Designing a minibinder against Mini-ribonuclease 3

The target is Mini-ribonuclease 3 from Clostridia: MNDFIELKKDEQEVNMMPPLTWAYVGDCVYELYIRTKLVNETKLKPHALHIEAIKHVKAQAQAETLKKIYDELTEKEQEVVRRGRNAENHHLPKNANVQDYMYSTAFEALIGYLYLTKQNDRLKEILEKE

The starting design is a helical minibinder of 94 residues: GEARQLLFIRLYRAQKQILQELFLELFEDLDEDEEDPEAERDYYAAAAYADALREEMLGLFENEGRDPDDLVDEFERRMRRHKREAVARKKARQ

Modelled complex:
Amino acid sequence: MNDFIELKKDEQEVNMMPPLTWAYVGDCVYELYIRTKLVNETKLKPHALHIEAIKHVKAQAQAETLKKIYDELTEKEQEVVRRGRNAENHHLPKNANVQDYMYSTAFEALIGYLYLTKQNDRLKEILEKE
Amino acid sequence: GEARQLLFIRLYRAQKQILQELFLELFEDLDEDEEDPEAERDYYAAAAYADALREEMLGLFENEGRDPDDLVDEFERRMRRHKREAVARKKARQ
């Protein structure tokens, strides 16, 4: 993607990261993708760009995207999603917002994992299914 | 330590989600050239409140050993109350 900074961890080391670390990275990767896509496809000024970006990156939107694509994920990718969803391993959420948060964390964990393991072609495939 | 760092990530992610929702509720109805200075003030106040509340939750974790899950739940409850109040103020002006 960008050779300004190089990850100096191998796949084994990435696999040992907490799923929230994957989501932490995936949050930025997905936002970069959405913002760049909007700049490419529109002439919106910064305020309207931010409004449109939020519609895609908010937890509810990410949760809906994950549910749409889940059956097209590999078995390994589904494992990454399950670990991201269960990153906070002891509340049964009663609130729909908390459920959306759990699924959005899972989506961002998937995005982050693919980025950190340098699976850029696969990441592009996933993001184009949105 | 690692536990504090993970709690920070959890609180920051909740903060981001709630502030994004507030941004939409305050600004989605504005045209490109429209401004709403009171909504802007309320948004920045919510952001400052979120920063302070996050530090409070981290302090409770570090100084009192509070359960991280309880701290995230409390953070979310208080942030969502703050959001609802800001949205109500906007609706009252409309």

The site combines nonpolar patches (P18, L20 and Y24; I51 and I54 beside H50) with acidic residues (D27, E31, E88, E108), the aromatic Y101 and a loop carrying H90 and H91. Binder helix 1 supplies most of the interface, the loop after it reaches target K45 and K55, and helix 3 meets the histidine loop. All structures and effects on binding here are a prediction model's reasonable guesses, not measurements.

Each candidate makes replacements in the incumbent, the best binder so far, and only improvements are carried forward.

The first candidate combines E28Q, D69T and D73L. Binder loop residue E28 forms a salt bridge with target K55, while D69 and D73 in helix 3 both contact target H91. Applied to this binder, the set is predicted to be neutral for binding. The bridge disappears, T69 still rests on target H91, and L73 only grazes that loop, suggesting that these polar contacts contribute little at this stage.

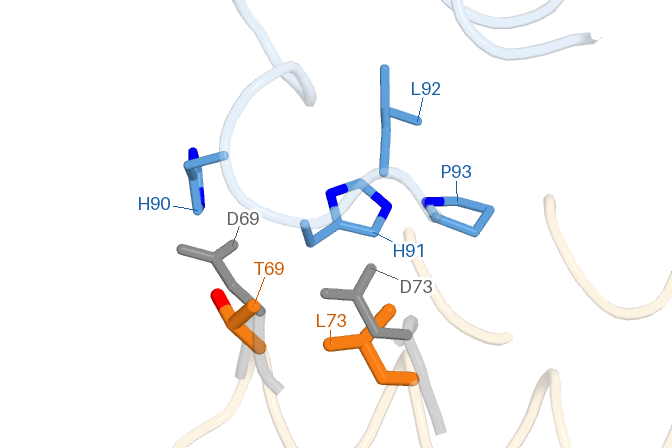
D69T and D73L, with old side chains in gray, new ones in orange, and target H90, H91, L92 and P93 in blue. Only one of the repeated predictions is pictured each time, with dashes for its possible hydrogen bonds; the text follows the consensus of the predictions, so the two can differ.

Next come Q17M in helix 1, where glutamine lies against target A59 and Y101, and R80H in helix 3, where arginine touches target N97. Computed against the incumbent, the pair is positive for binding, and both replacements are kept. M17 stays on target Y101, while H80 has no stable partner. Methionine may suit the aromatic surface better than an amide does, but neither replacement is tested alone. Binder E40 also gains contact with target H47.

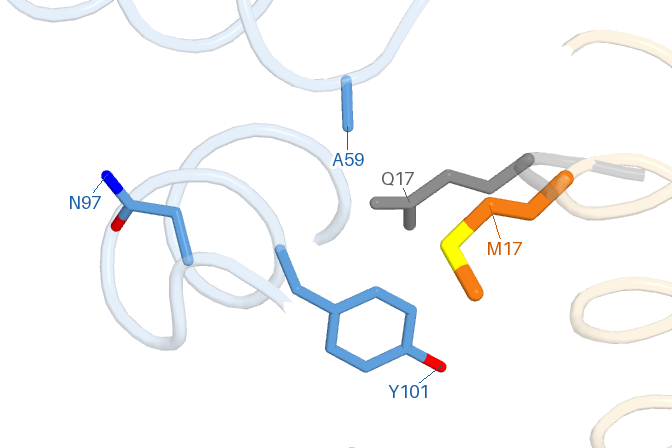
Q17M with target A59, N97 and Y101.

R10K, F23L and E40M follow. In helix 1, R10 pairs with target E88 and touches L20 and H91, and F23 sits on target H50 and I51; E40 in helix 2 meets target H47. The predicted binding call is a loss. K10 retains only target L20, L23 trades target I51 for I54, and M40 makes little contact. The missing salt bridge is a plausible cause, since lysine lacks arginine's reach and broad charged head.

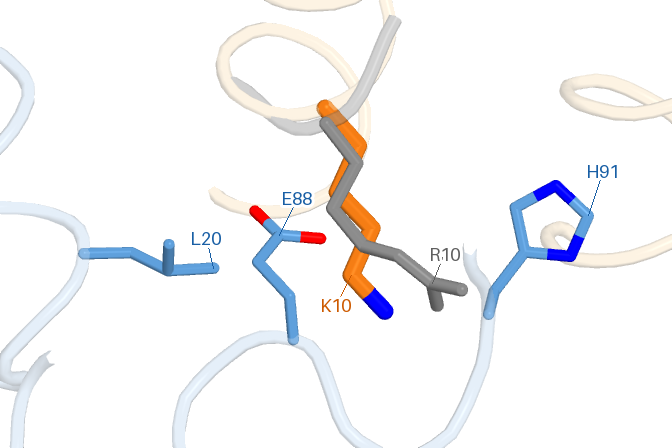
R10K with target L20, E88 and H91.

Q20Y replaces a helix 1 glutamine that rests on target I54. It is predicted to be strongly detrimental to binding. The binder can no longer be placed reliably on the target, so there are no trustworthy contacts to explain the result.

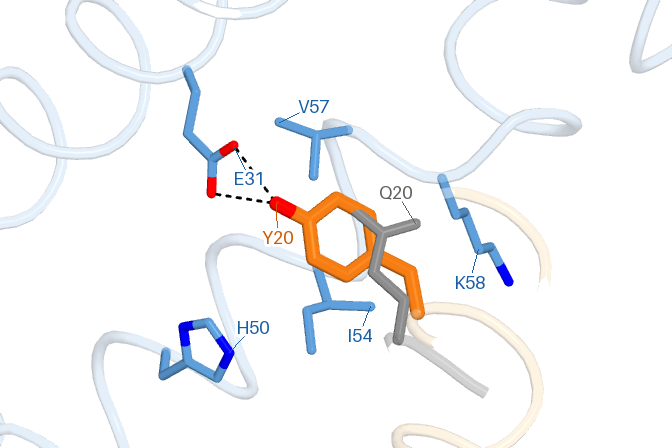
Q20Y with target E31, H50, I54, V57 and K58.

Another candidate joins F23L, E28R and D73S. Binder F23 lies on target H50 and I51, E28 now only brushes target I51 and K55, and D73 has no lasting partner. The computed outcome is strongly negative for binding. L23 keeps the patch and adds target I54, while R28 and S73 hold no contact. Losing the aromatic ring, or bringing a positive charge near target K55, may be responsible.

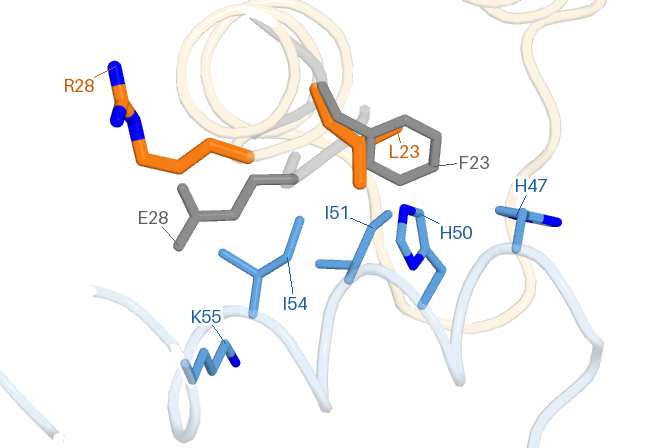
F23L and E28R with target H47, H50, I51, I54 and K55.

Consider E2D, E32R and D73E. E2, at the start of helix 1, grazes target P18, while binder E32 and D73 currently have no stable contacts. The predicted call is no change in binding. None of the new side chains engages the target, which probably explains the indifference.

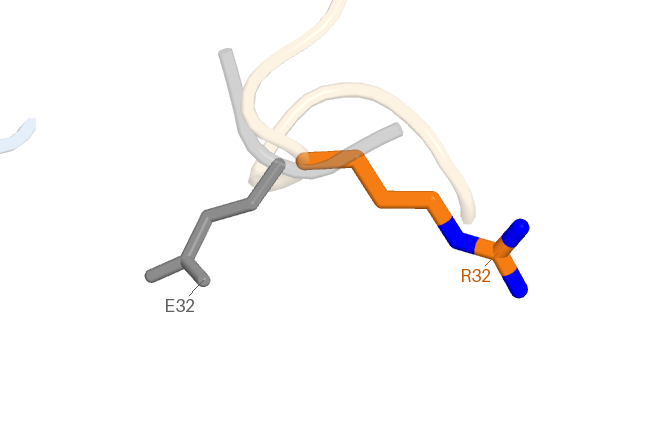
E32R, with the old binder laid onto the new pose and no target residue close enough to draw.

I9N and E28N alter a helix 1 isoleucine nestled against target L20 and Y24, and the loop glutamate near target I51 and K55. Together they are predicted to be very harmful to binding. N9 loses target Y24, N28 only skims target I51, and binder R10 no longer lies against target E88. A polar amide is probably a poor substitute for isoleucine on this nonpolar patch.

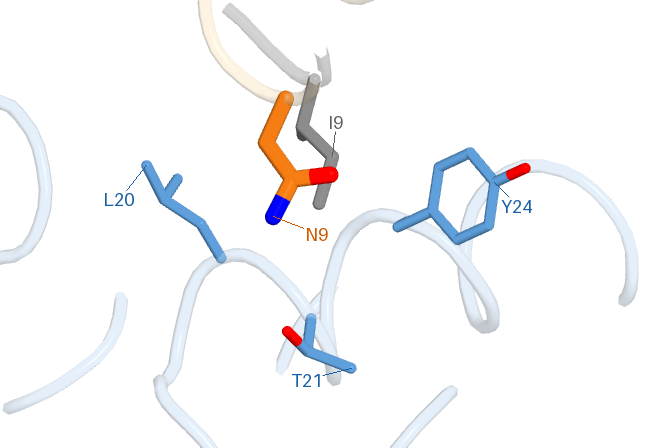
I9N with target L20, T21 and Y24.

Y12F removes the hydroxyl from a helix 1 tyrosine that leans on target Y24. Computed against the incumbent, binding is flat. F12 makes only glancing contact with target D27, and binder A14 picks up target P93. The hydroxyl appears dispensable.

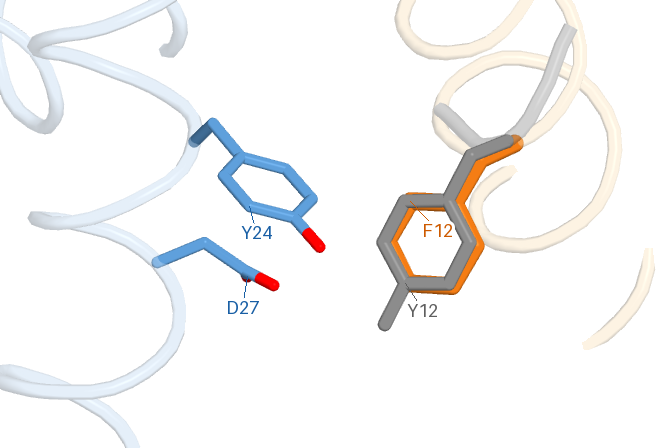
Y12F with target Y24 and D27.

L6N, Y12K and R13P all fall in helix 1. L6 covers target P18 and L20, Y12 meets target Y24, and R13 hydrogen bonds to target T105 and forms a salt bridge with E108. The predicted binding call is a large loss. The pose shifts, N6 and K12 disengage, and P13 merely brushes target P93 and Y101. Proline removes the charge and may distort the helix, although losing the leucine could also matter.

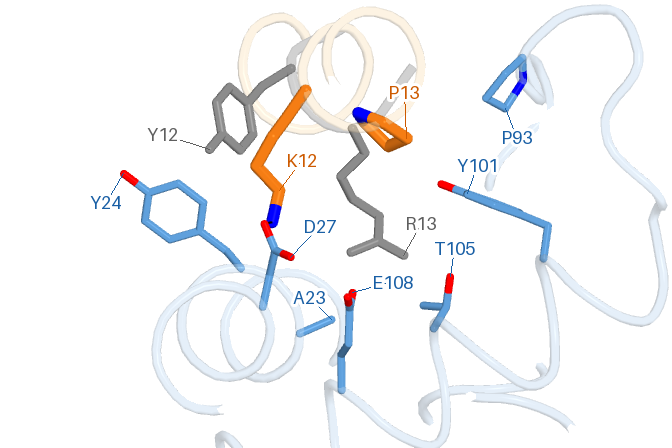
R13P and Y12K with target Y24, D27, Y101, T105 and E108.

E25D shortens a helix 1 side chain that has no regular target partner. It is predicted to be neutral for binding. D25 is equally uninvolved, as one might expect when the charge is preserved at a position outside the interface.

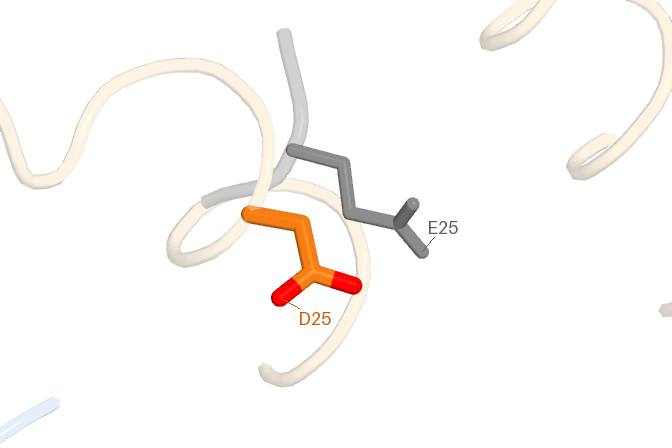
E25D, with no target residue close enough to draw.

D73Y puts an aromatic ring on helix 3, where the aspartate is currently unengaged. The computed outcome is flat for binding. The pose shifts, Y73 settles on target H91 and L92, and binder L24 regains target I51, while binder E40 leaves target H47. Added contacts evidently need not improve a prediction.

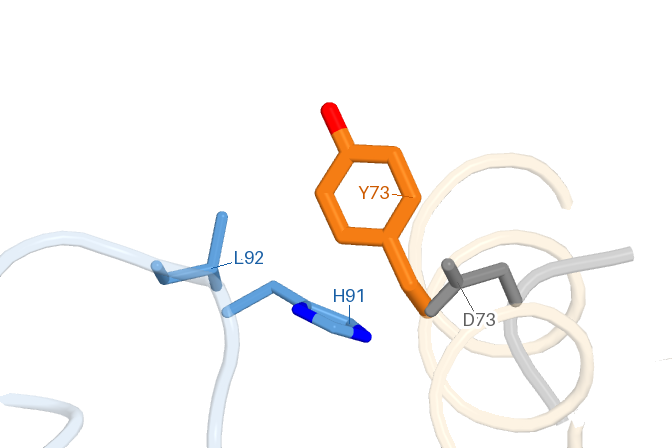
D73Y with target H91 and L92.

F23Y adds a hydroxyl to the helix 1 ring lying on target H50 and I51. The predicted binding call is a gain, and this candidate becomes the incumbent. Y23 keeps both partners and reaches target I54. As the pose shifts, binder R10 hydrogen bonds to the backbone of target N89, R13 pairs with target E88, and M17 meets target A59. The hydroxyl has no evident bonding partner, so the benefit may come from reseating the binder.

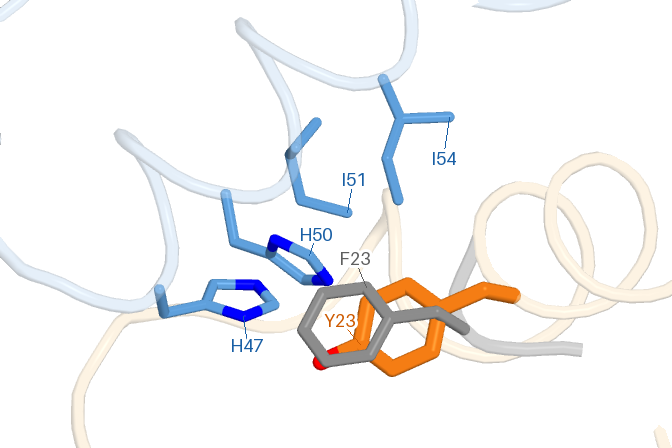
F23Y with target H47, H50, I51 and I54.

Now take L6N, Q20H and E32Y. L6 covers target P18 and L20, and Q20 touches target I54. In this pose, loop residue E32 lies against target K45 and hydrogen bonds to the backbone of target H47 and A48. The set is predicted to be strongly detrimental to binding. The binder shifts, N6 loses contact, H20 adds target V57, and Y32 rests on target A48 without those hydrogen bonds. Both ends of helix 1 seem to lose their anchoring.

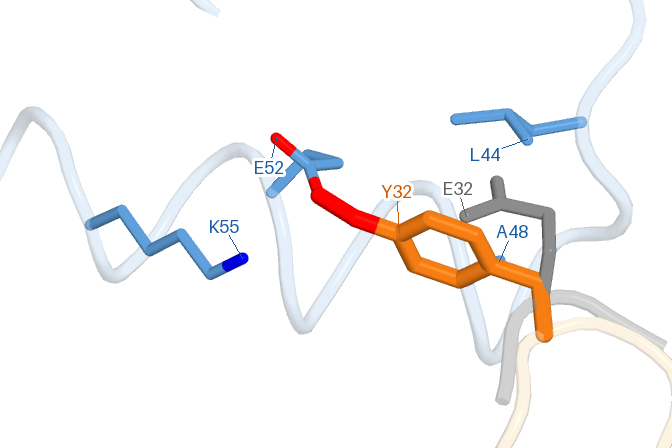
E32Y, with the old binder laid onto the new pose, beside target L44, A48, E52 and K55.

K16R, E21Q and E76R come next. In helix 1, K16 bridges target D27 and E31, and E21 hydrogen bonds to target Y101. E76 in helix 3 bonds to target H90 and touches Y101. The computed outcome is negative for binding. R16 preserves the salt bridges, but Q21 disengages and R76 keeps only target Y101. The lost hydrogen bonds may contribute, though the contacts single out no cause.

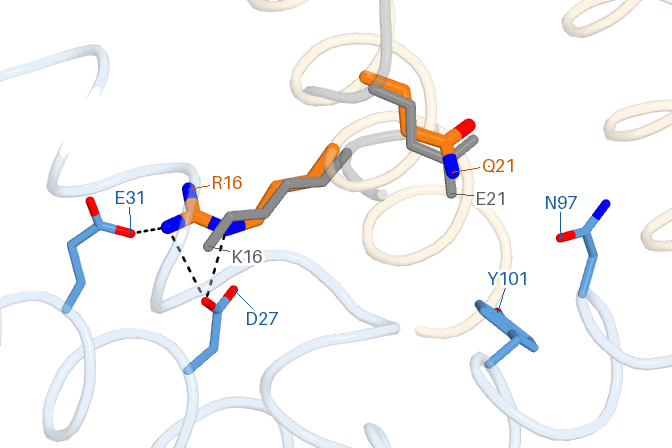
K16R and E21Q with target D27, E31, N97 and Y101.

Y23A, D67N and E76K change the ring on target H50, I51 and I54, a loop aspartate grazing target H91, and the glutamate bonded to target H90. The predicted binding call is a large loss. A23 scarcely reaches the isoleucines, and neither N67 nor K76 holds a contact. Alanine is probably too small to cover the patch, although the other replacements may add to the cost.

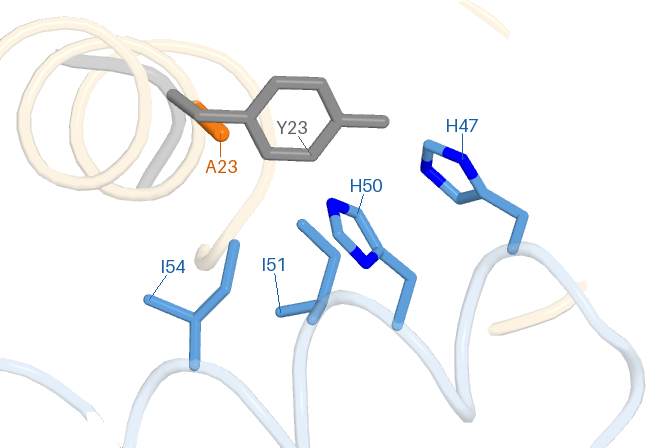
Y23A with target H47, H50, I51 and I54.

R10K, E21I and E32R each alter a polar contact: R10 with target E88 and N89, E21 with target Y101, and E32 with the backbone of target H47 and A48. The combination is predicted to be very damaging to binding. K10 keeps only its packing against target L20, while I21 and R32 lose their partners. E32R was tolerated in an earlier set, when the position was idle, so any cost it carries here likely depends on the pose.

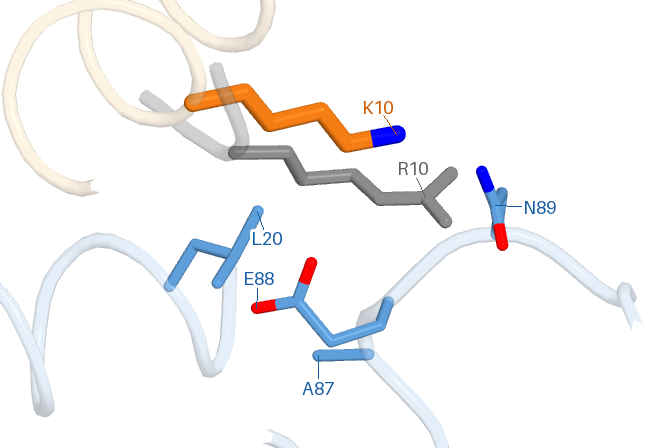
R10K with target L20, A87, E88 and N89.

Another candidate carries Y12H, Q20Y and E76P. Binder Y12 now lacks a stable partner, Q20 rests on target I54, and E76 contacts target H90 and Y101. Computed against the incumbent, the outcome is positive for binding, and all three are kept. Y20 hydrogen bonds to target E31 and lies against E31, I54 and V57. H12 and P76 hold no contact, but binder D73 bonds to target H90 and R77 reaches target L92, while E21 loses its bond to target Y101. Q20Y alone fared very badly in an earlier incumbent, so its fit presumably depends on context, perhaps the pose that came with Y23 or the accompanying replacements.

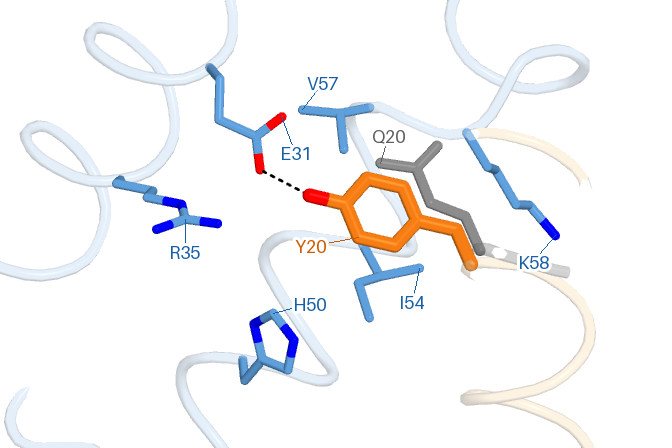
Q20Y with target E31, R35, H50, I54, V57 and K58.

Y23N exchanges the ring on target H50, I51 and I54 for a small amide. The predicted binding call is a large loss. N23 retains only target I54, and binder Y20 stops packing against target E31. This lone replacement isolates the position and suggests that the patch needs a broad aromatic surface.

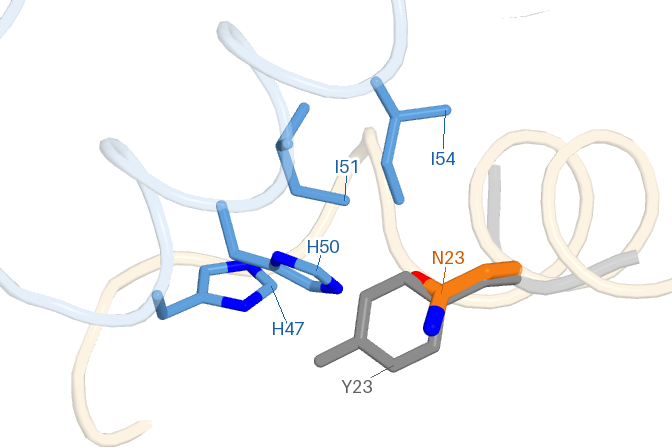
Y23N with target H47, H50, I51 and I54.

E28D, D70E and D73M are made together. E28 touches target I51 and pairs with K55. In helix 3, D70 hydrogen bonds to target H91, and D73 to target H90 and the backbone of H91 and L92. The set is predicted to be detrimental to binding. D28 keeps its partners, but E70 disengages and M73 only skims target H91. Position 73 seemed permissive earlier, but this pose probably relies on hydrogen bonds that methionine cannot supply.

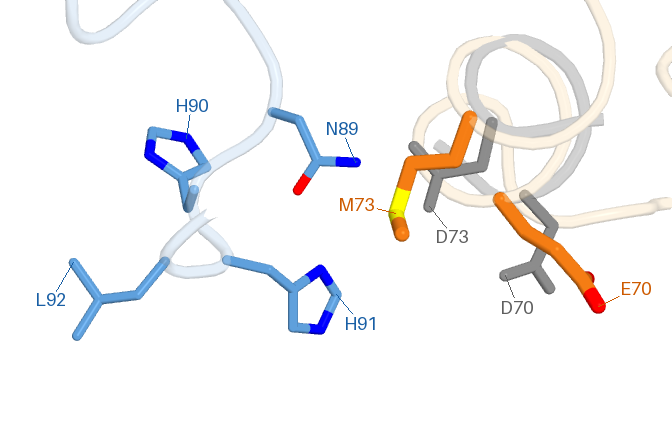
D73M and D70E with target N89, H90, H91 and L92.

The best design overall carries Y12H, Q17M, Q20Y, F23Y, E76P and R80H. It is predicted to bind far better than the start, with a confidently modelled interface.

Its sequence is: GEARQLLFIRLHRAQKMILYELYLELFEDLDEDEEDPEAERDYYAAAAYADALREEMLGLFENEGRDPDDLVDEFPRRMHRHKREAVARKKARQ

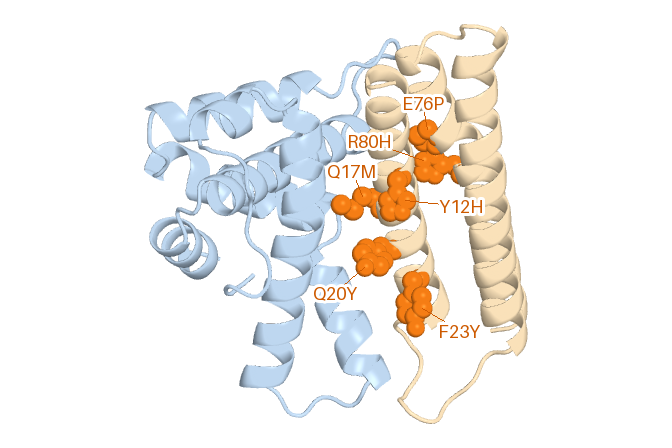
The final complex, with the target in pale blue, the binder in pale orange and side chains that differ from the start as orange spheres.

Against this target, the predictions favor a helix that matches both nonpolar and acidic patches. Binder L6 and I9 supply aliphatic side chains for target P18, L20 and Y24. Positive charges meet the acids: R10 with target E88, R13 with target E108, and K16 with target D27 and E31. M17 covers target A59 and Y101. The clearest preference is tyrosine at binder position 23, over target H50, I51 and I54. Tyrosine at 20 can link target E31 to I54 and V57, but only in a suitable background. Beyond this helix, the final pose favors acidic binder residues: E28 by target K55, E32 at the backbone of target H47 and A48, and D69, D70 and D73 along the target loop from N89 to L92.

The predictions argue against small side chains at binder position 23. With less certainty, because the replacements came in groups, they also disfavor asparagine at 6 or 9, lysine at 10, proline at 13, and removing the acids at 32 and 73 once these engage the target backbone.